The target is a plasmid stabilization system protein from Planctomycetota, and the sequence used here may be one domain of it.

Target sequence: MPRLRYSAASKEDLTEIARFIAKDKPDAARKWVAKLRQRCRLAAKHPDIGDDRSDLGERIRSTYVGSYIIFFRENDDTLEIVRILRGDLEYPFL

The site lies mostly on helices, with a short strand alongside, and mixes hydrophobic side chains with many charged ones. Facing it is a 65-residue minibinder with two helices and an acidic tail.

Starting binder sequence: QDEEEELEELEEIFMPLMEIYNRRIRRARRRGDAAAARRIERELEELIRRYIDFMFGNEDEDEDD

Computed backbone of the complex, before any changes:
Amino acid sequence: MPRLRYSAASKEDLTEIARFIAKDKPDAARKWVAKLRQRCRLAAKHPDIGDDRSDLGERIRSTYVGSYIIFFRENDDTLEIVRILRGDLEYPFL
Amino acid sequence: QDEEEELEELEEIFMPLMEIYNRRIRRARRRGDAAAARRIERELEELIRRYIDFMFGNEDEDEDD
């Protein structure tokens, strides 16, 4: 079974994004959270999905839901969700 | 083991709660009650935080053990 972990920073990212979406579209916020969770679980089962982002850090990969990018990496049989950011913002490991 | 079914049920409950809070916020704003609107907005933020903590807090431990 793949192990999936969410960093503390990614949980704060999730809360902030969900709150931002919910201000105007609560149903979209709920749907976004559900899709995000499904995508993270898929990445844990198939870590090779998504784009290679070694330019941002060793073993960093990315995938996305809508306009939000999920940055993750694999550490010792654990897939860690590192950050979740809007695609039009600066990346965290520059 | 059945946490994923429980999570799906909670998602169905969560949506109506968010709609109720948003309606209360709009009502408070229409009557010019900015203090009530801010209080209800903080309550909604806390609800979302609890939802995120539940959905993502024990992700690896949703399996049997």

Every structure and binding effect described here is computed rather than measured. At the start, the binder's first helix lies near target P26, D27 and R30, while its second runs across target L14, A18 and V33. Each candidate makes one or more swaps in the current lead, the best design so far, and is compared with it.

## Candidate 1: D60->K

D60->K reverses a charge in the binder's tail, where the aspartate has no lasting contact with the target. In summary, the prediction is a neutral change.

The lysine finds no partner either, which probably explains why its charge matters so little. The starting design remains the current lead.

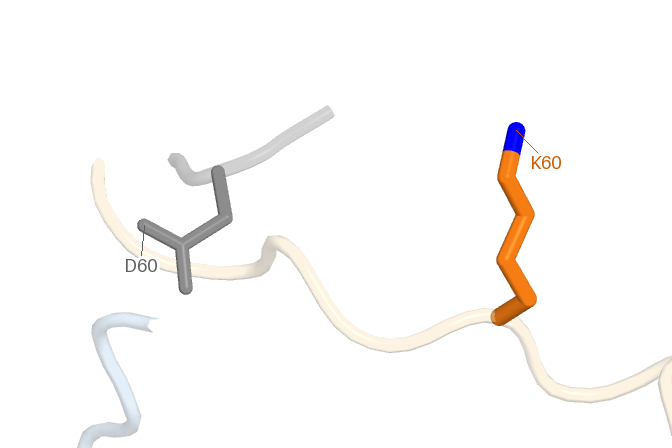
D60->K, with the old binder overlaid on the new pose and no target residue near enough to draw; close-ups show old side chains in gray, new ones in orange and target residues in blue. Here and below, any dashes link polar atoms that lie close in one sampled model; the text counts only contacts that most of the models share.

## Candidate 2: E59->Y

Next door in the tail, binder E59 only grazes target Y6. As far as binding the target goes, E59->Y is predicted to be neutral.

The tyrosine settles nowhere on the target. A salt bridge appears between binder E4 and target R37, without a net benefit, and the swap is dropped.

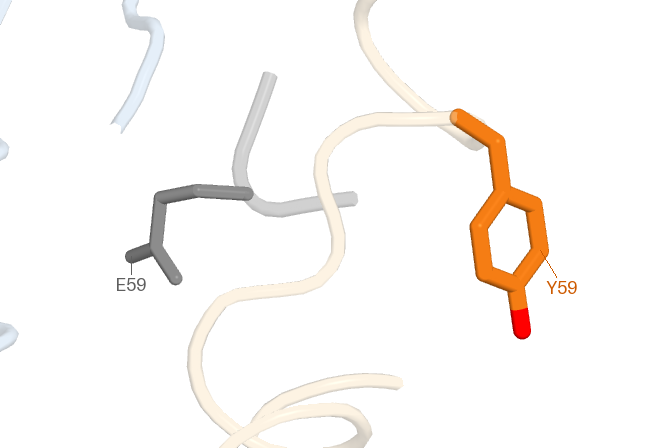
E59->Y, with the old binder overlaid on the new pose and no target residue within drawing range.

## Candidate 3: N58->D

Binder N58, just past the second helix, has no stable target contact. Under N58->D, predicted binding is better.

The aspartate lies against target R5 and hydrogen-bonds to the backbone of Y6, while binder E59 forms a backbone hydrogen bond with target L4. Fastening the tail to this stretch seems to outweigh two costs: binder R49 loses its salt bridge to target E12, and binder R29 comes near the similarly charged target K23. This candidate becomes the current lead.

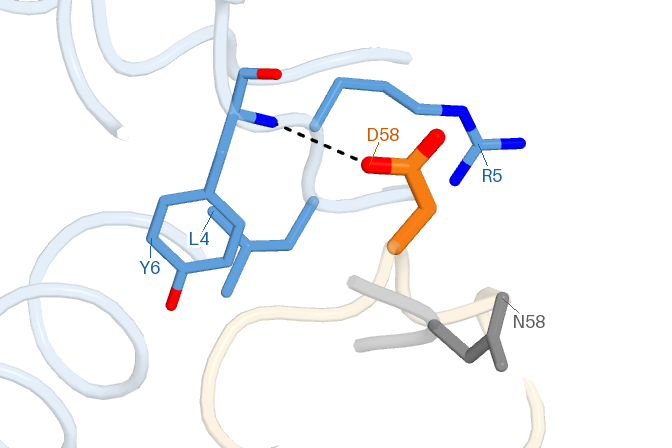
N58->D beside target L4, R5 and Y6.

## Candidate 4: F56->L and E59->D

Binder F56, at the end of the second helix, nestles among target Y6, L14, V33, L36 and R37. Binder E59 now touches target L4 and forms salt bridges with R37 and R41. Given F56->L and E59->D, the binder is expected to bind worse.

The leucine reaches only Y6 and L14. The aspartate keeps L4 and R41 but loses the R37 bridge and the backbone hydrogen bond. Both replacements seem too small for their places, though their effects cannot be separated. Neither is kept.

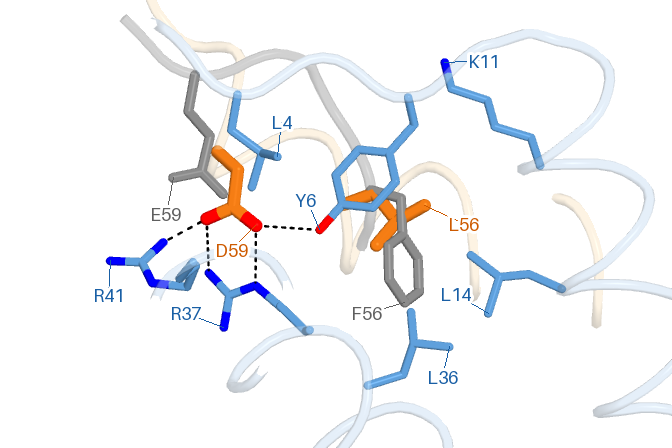
F56->L and E59->D among target L4, Y6, K11, L14, L36, R37 and R41.

## Candidate 5: M18->I and N22->V

In the first helix, binder M18 rests on target P26, and binder N22 touches target K23 and hydrogen-bonds to the backbone of A22. Together, M18->I and N22->V leave a much stronger binder in the prediction.

The isoleucine merely brushes target A22 and P26, while the valine sits against K23 and P26. Elsewhere, binder R26 gains hydrogen bonds to the backbone of target K23 and D24, and binder L7 meets target R37, although binder I52 loses target V33. The compact hydrophobic pair may let the whole helix seat better. Neither swap can be credited alone, and both enter the current lead.

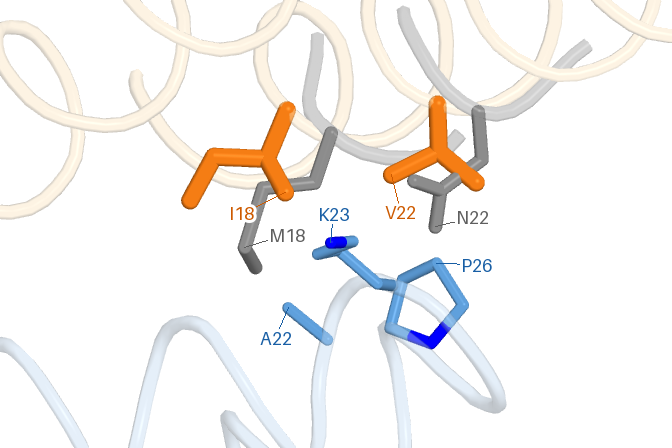
M18->I and N22->V next to target A22, K23 and P26.

## Candidate 6: D58->F

D58->F replaces the binder aspartate that touches target R5 and hydrogen-bonds to the backbone of Y6. Predicted affinity for this variant goes up.

The ring lies against target Y6, K11 and L14, extending the hydrophobic cluster around binder F56. Binder I52 regains target V33 while leaving T15, and binder E59 loses its backbone bond to target L4. Burying nonpolar surface appears to be worth more here than the polar links it displaces. The current lead now carries F58.

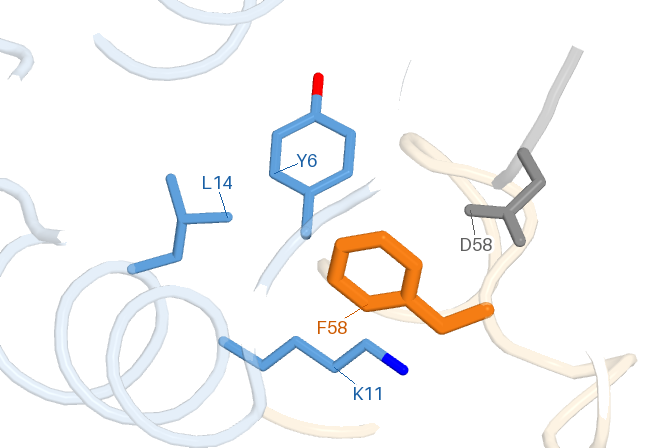
D58->F with target Y6, K11 and L14, the old binder overlaid on the new pose.

## Candidate 7: I48->V

Binder I48, in the second helix, contacts target A18 and R19. The predicted verdict on I48->V is a neutral change.

Although one carbon smaller, valine keeps those partners and adds target T15, while binder L44 reaches target R19. Either branched side chain seems to cover this patch adequately. The current lead keeps I48.

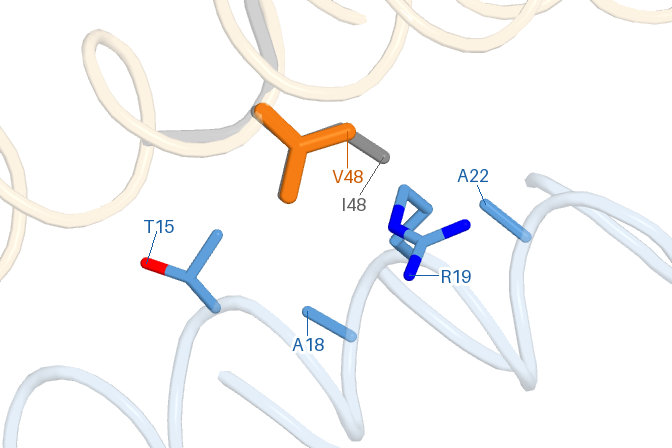
I48->V facing target T15, A18, R19 and A22.

## Candidate 8: E3->A and L7->R

Near the binder's N-terminus, E3 forms salt bridges with target R37 and R41, and L7 leans on that same R37. For binding the target, E3->A with L7->R is computed to be strongly detrimental.

The alanine holds on to nothing, and the new arginine puts a positive charge beside target R37. Removing attraction and adding repulsion could each hurt at this basic patch. Both swaps are discarded.

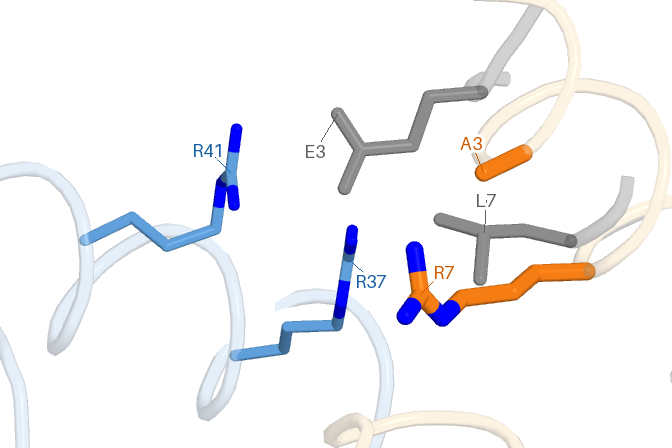
E3->A and L7->R near target R37 and R41.

## Candidate 9: F58->D and E61->V

Binder F58 covers target Y6, K11 and L14, whereas E61, farther along the tail, has no regular partner. Under F58->D and E61->V, modelled binding is worse.

The aspartate returns to target R5 and the Y6 backbone. The valine touches target L4, R41, A44 and K45 and makes a backbone hydrogen bond with P2, but binder E11 loses its salt bridge to target R30. Given candidate 6, the missing ring is the likely cost, and the new tail contacts apparently cannot repay it. The current lead stands.

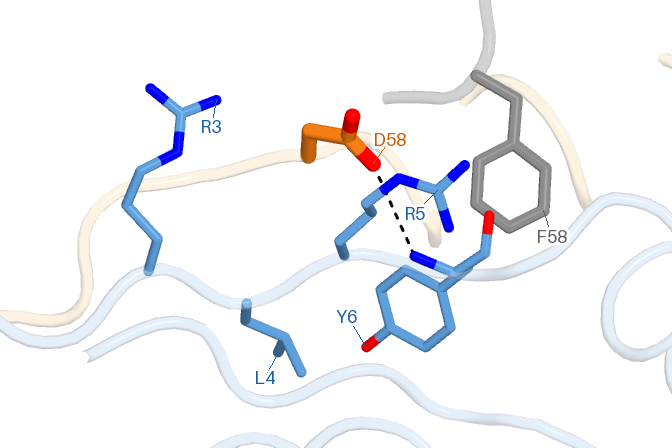
F58->D with target R3, L4, R5 and Y6, the old binder overlaid on the new pose.

## Candidate 10: G57->P

Binder G57 sits between F56 and F58, where the helix gives way to the tail, and has no persistent target contact. With G57->P, the binder is expected to bind far worse.

The proline skims target Y6, and binder D53 gains a salt bridge to target K11, so contacts do not explain the loss. Glycine can adopt backbone angles forbidden to proline, and the turn may need them to position the flanking rings. G57 stays.

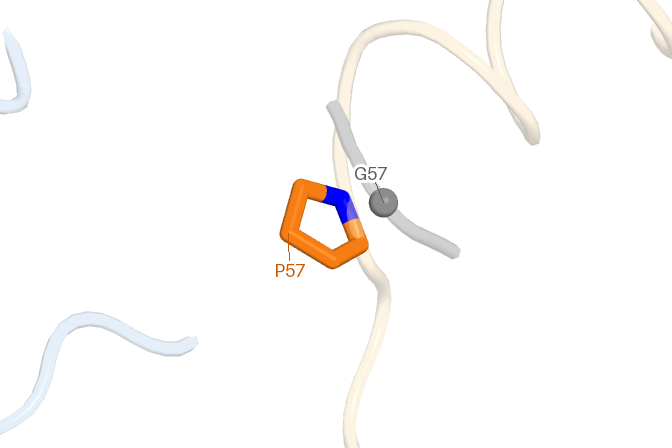
G57->P, with no target residue close enough to appear.

## Candidate 11: E19->R

Binder E19, in the first helix, lies against target P26. E19->R leaves a binder predicted to be about equally good.

The arginine preserves that contact and adds a salt bridge to target D27. Such a bridge may earn little if it remains exposed to water, which competes for both charges. The swap is not adopted.

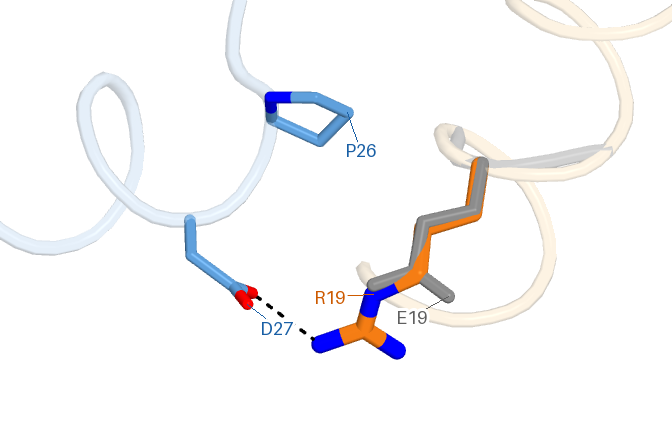
E19->R alongside target P26 and D27.

## Candidate 12: R31->A

Binder R31, late in the first helix, does not engage the target. Predicted affinity for the R31->A variant stays about the same.

Alanine also makes no contact, and it suits a helix well, so there is probably little to disturb. The current lead is unchanged.

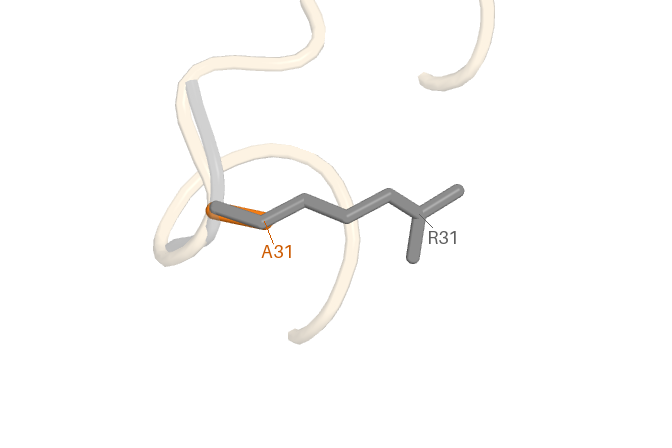
R31->A, with no target residue near enough to show.

## Candidate 13: Y51->F

Binder Y51, in the second helix, rests against target V33. Removing its hydroxyl with Y51->F amounts to a neutral change in the prediction.

Phenylalanine makes the same contact, suggesting that the ring does the work here. The current lead retains Y51.

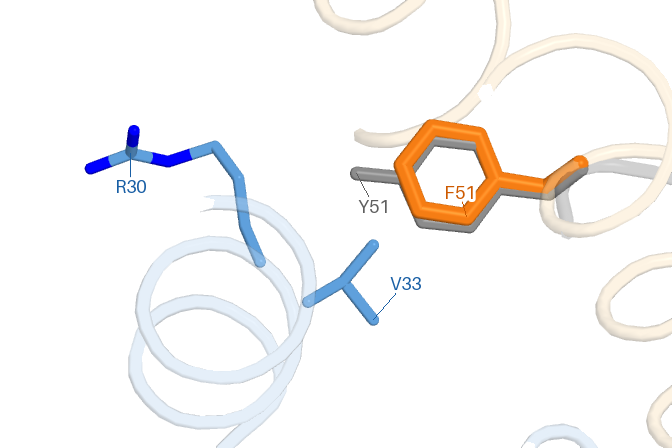
Y51->F by target R30 and V33.

## Candidate 14: L44->A

Binder L44, also in the second helix, makes only glancing contact with target K23. Where binding is concerned, L44->A is predicted to be highly detrimental.

The alanine falls short of the target, and binder E41 loses its salt bridge to target K23. These changes seem small for so large an effect. Leucine may also brace the binder's helices or support neighbouring side chains. The swap is rejected.

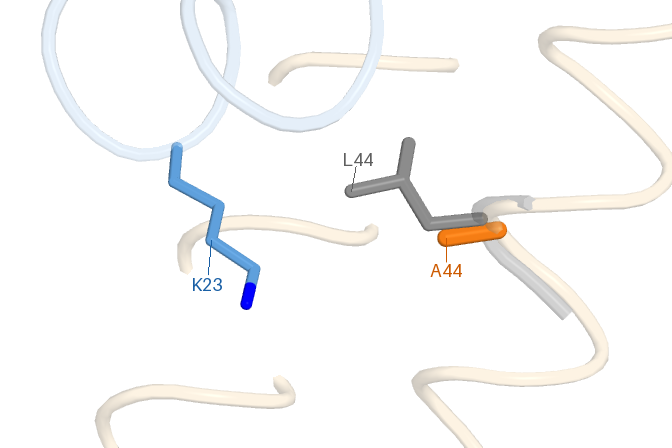
L44->A opposite target K23.

## Candidate 15: R49->K and F58->D

In the current lead, binder R49 forms a salt bridge with target E12 and touches T15, while binder F58 lies on target Y6, K11 and L14. Under R49->K and F58->D, computed binding is much worse.

The shorter lysine loses the bridge and scarcely reaches T15. The aspartate pairs with target R5 and bonds to the Y6 backbone, but leaves the ring's former site. Candidate 6 implicates the loss of F58; the lysine may add to the damage, but is never tested alone. Neither swap carries forward.

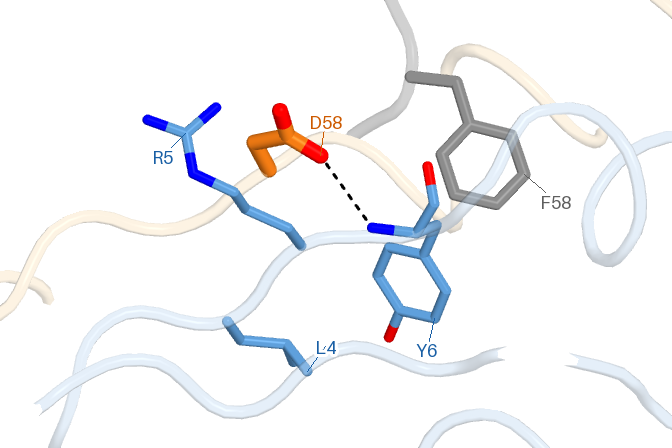
F58->D near target L4, R5 and Y6, the old binder overlaid on the new pose.

## Candidate 16: F56->Y

F56->Y adds a hydroxyl to the binder ring enclosed by target Y6, L14, V33, L36 and R37. Given this swap, the binder is expected to bind far worse.

No reliable bound arrangement emerges, so the tyrosine's contacts are unknown. The pocket plausibly lacks the room or the hydrogen-bond partner that a hydroxyl needs. F56 stays.

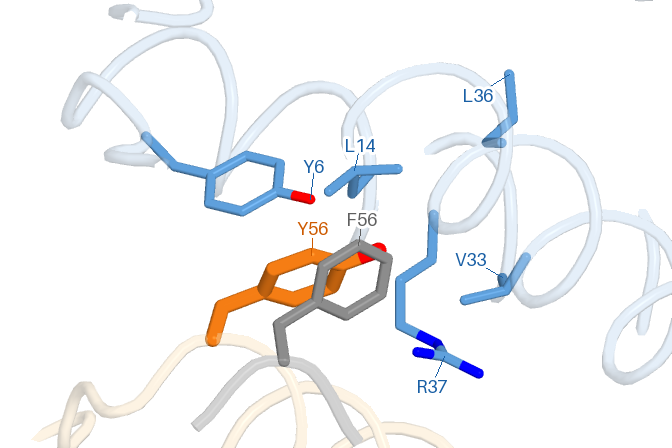
F56->Y amid target Y6, L14, V33, L36 and R37.

## Candidate 17: E3->Y and E19->D

Binder E3 pairs with target R37 and R41, and binder E19 touches target P26. E3->Y and E19->D leave a much weaker binder, as modelled.

The tyrosine finds no partner, and the aspartate only just reaches P26. Binder E4 picks up a salt bridge to target R37, apparently too little to compensate. Losing E3 is a feature shared with candidate 8, though both cases involve a second swap. The current lead holds.

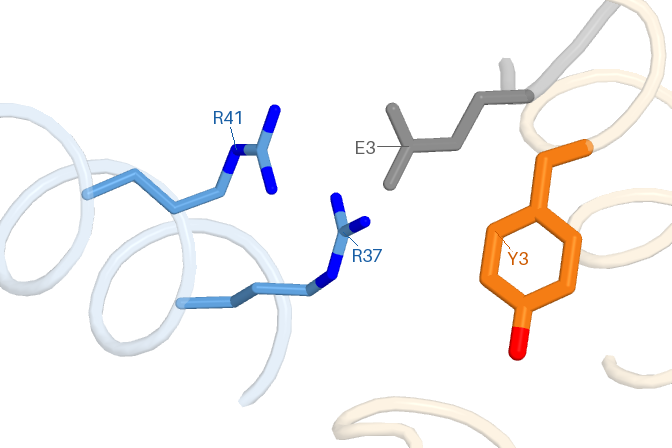
E3->Y near target R37 and R41.

## The resulting design

The best design overall is candidate 6, which differs from the start by M18->I, N22->V and N58->F, the last reached by way of aspartate. It is predicted to bind far better than the starting design, with a confidently modelled interface.

Final binder sequence: QDEEEELEELEEIFMPLIEIYVRRIRRARRRGDAAAARRIERELEELIRRYIDFMFGFEDEDEDD

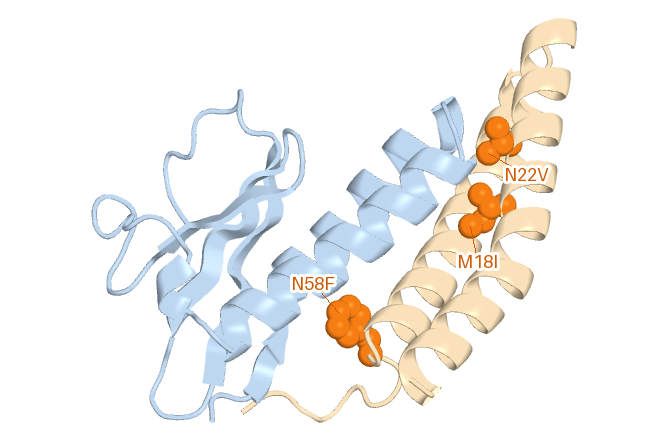
The whole final complex, with the target in pale blue, the binder in pale orange and side chains that differ from the start as orange spheres.

## What this target wants

The predictions favor a hydrophobic centre over target Y6, L14, V33 and L36. Binder F56 fills it, supported by I52, M55 and F58, with G57 at the turn. Tyrosine or phenylalanine serves at binder position 51, and isoleucine or valine at 48. Near target K23 and P26, the favored binder combination is I18 with V22, together with L44 and backbone hydrogen bonds from R26.

Around this centre, the favored design complements the target's charges: binder E3 meets target R37 and R41, binder E11 meets target R30, binder E41 meets target K23, and binder R49 meets target E12. The evidence for these pairs is indirect, since none is isolated.

The predictions argue against tyrosine at binder position 56, proline at 57, alanine at 44 and trading the ring at 58 for aspartate. Less certainly, they discourage shrinking F56, removing the acid at position 3 or placing a positive charge beside target R37. An extra salt bridge from position 19, or a swap at an unengaged position such as 31 or 60, brings no predicted gain.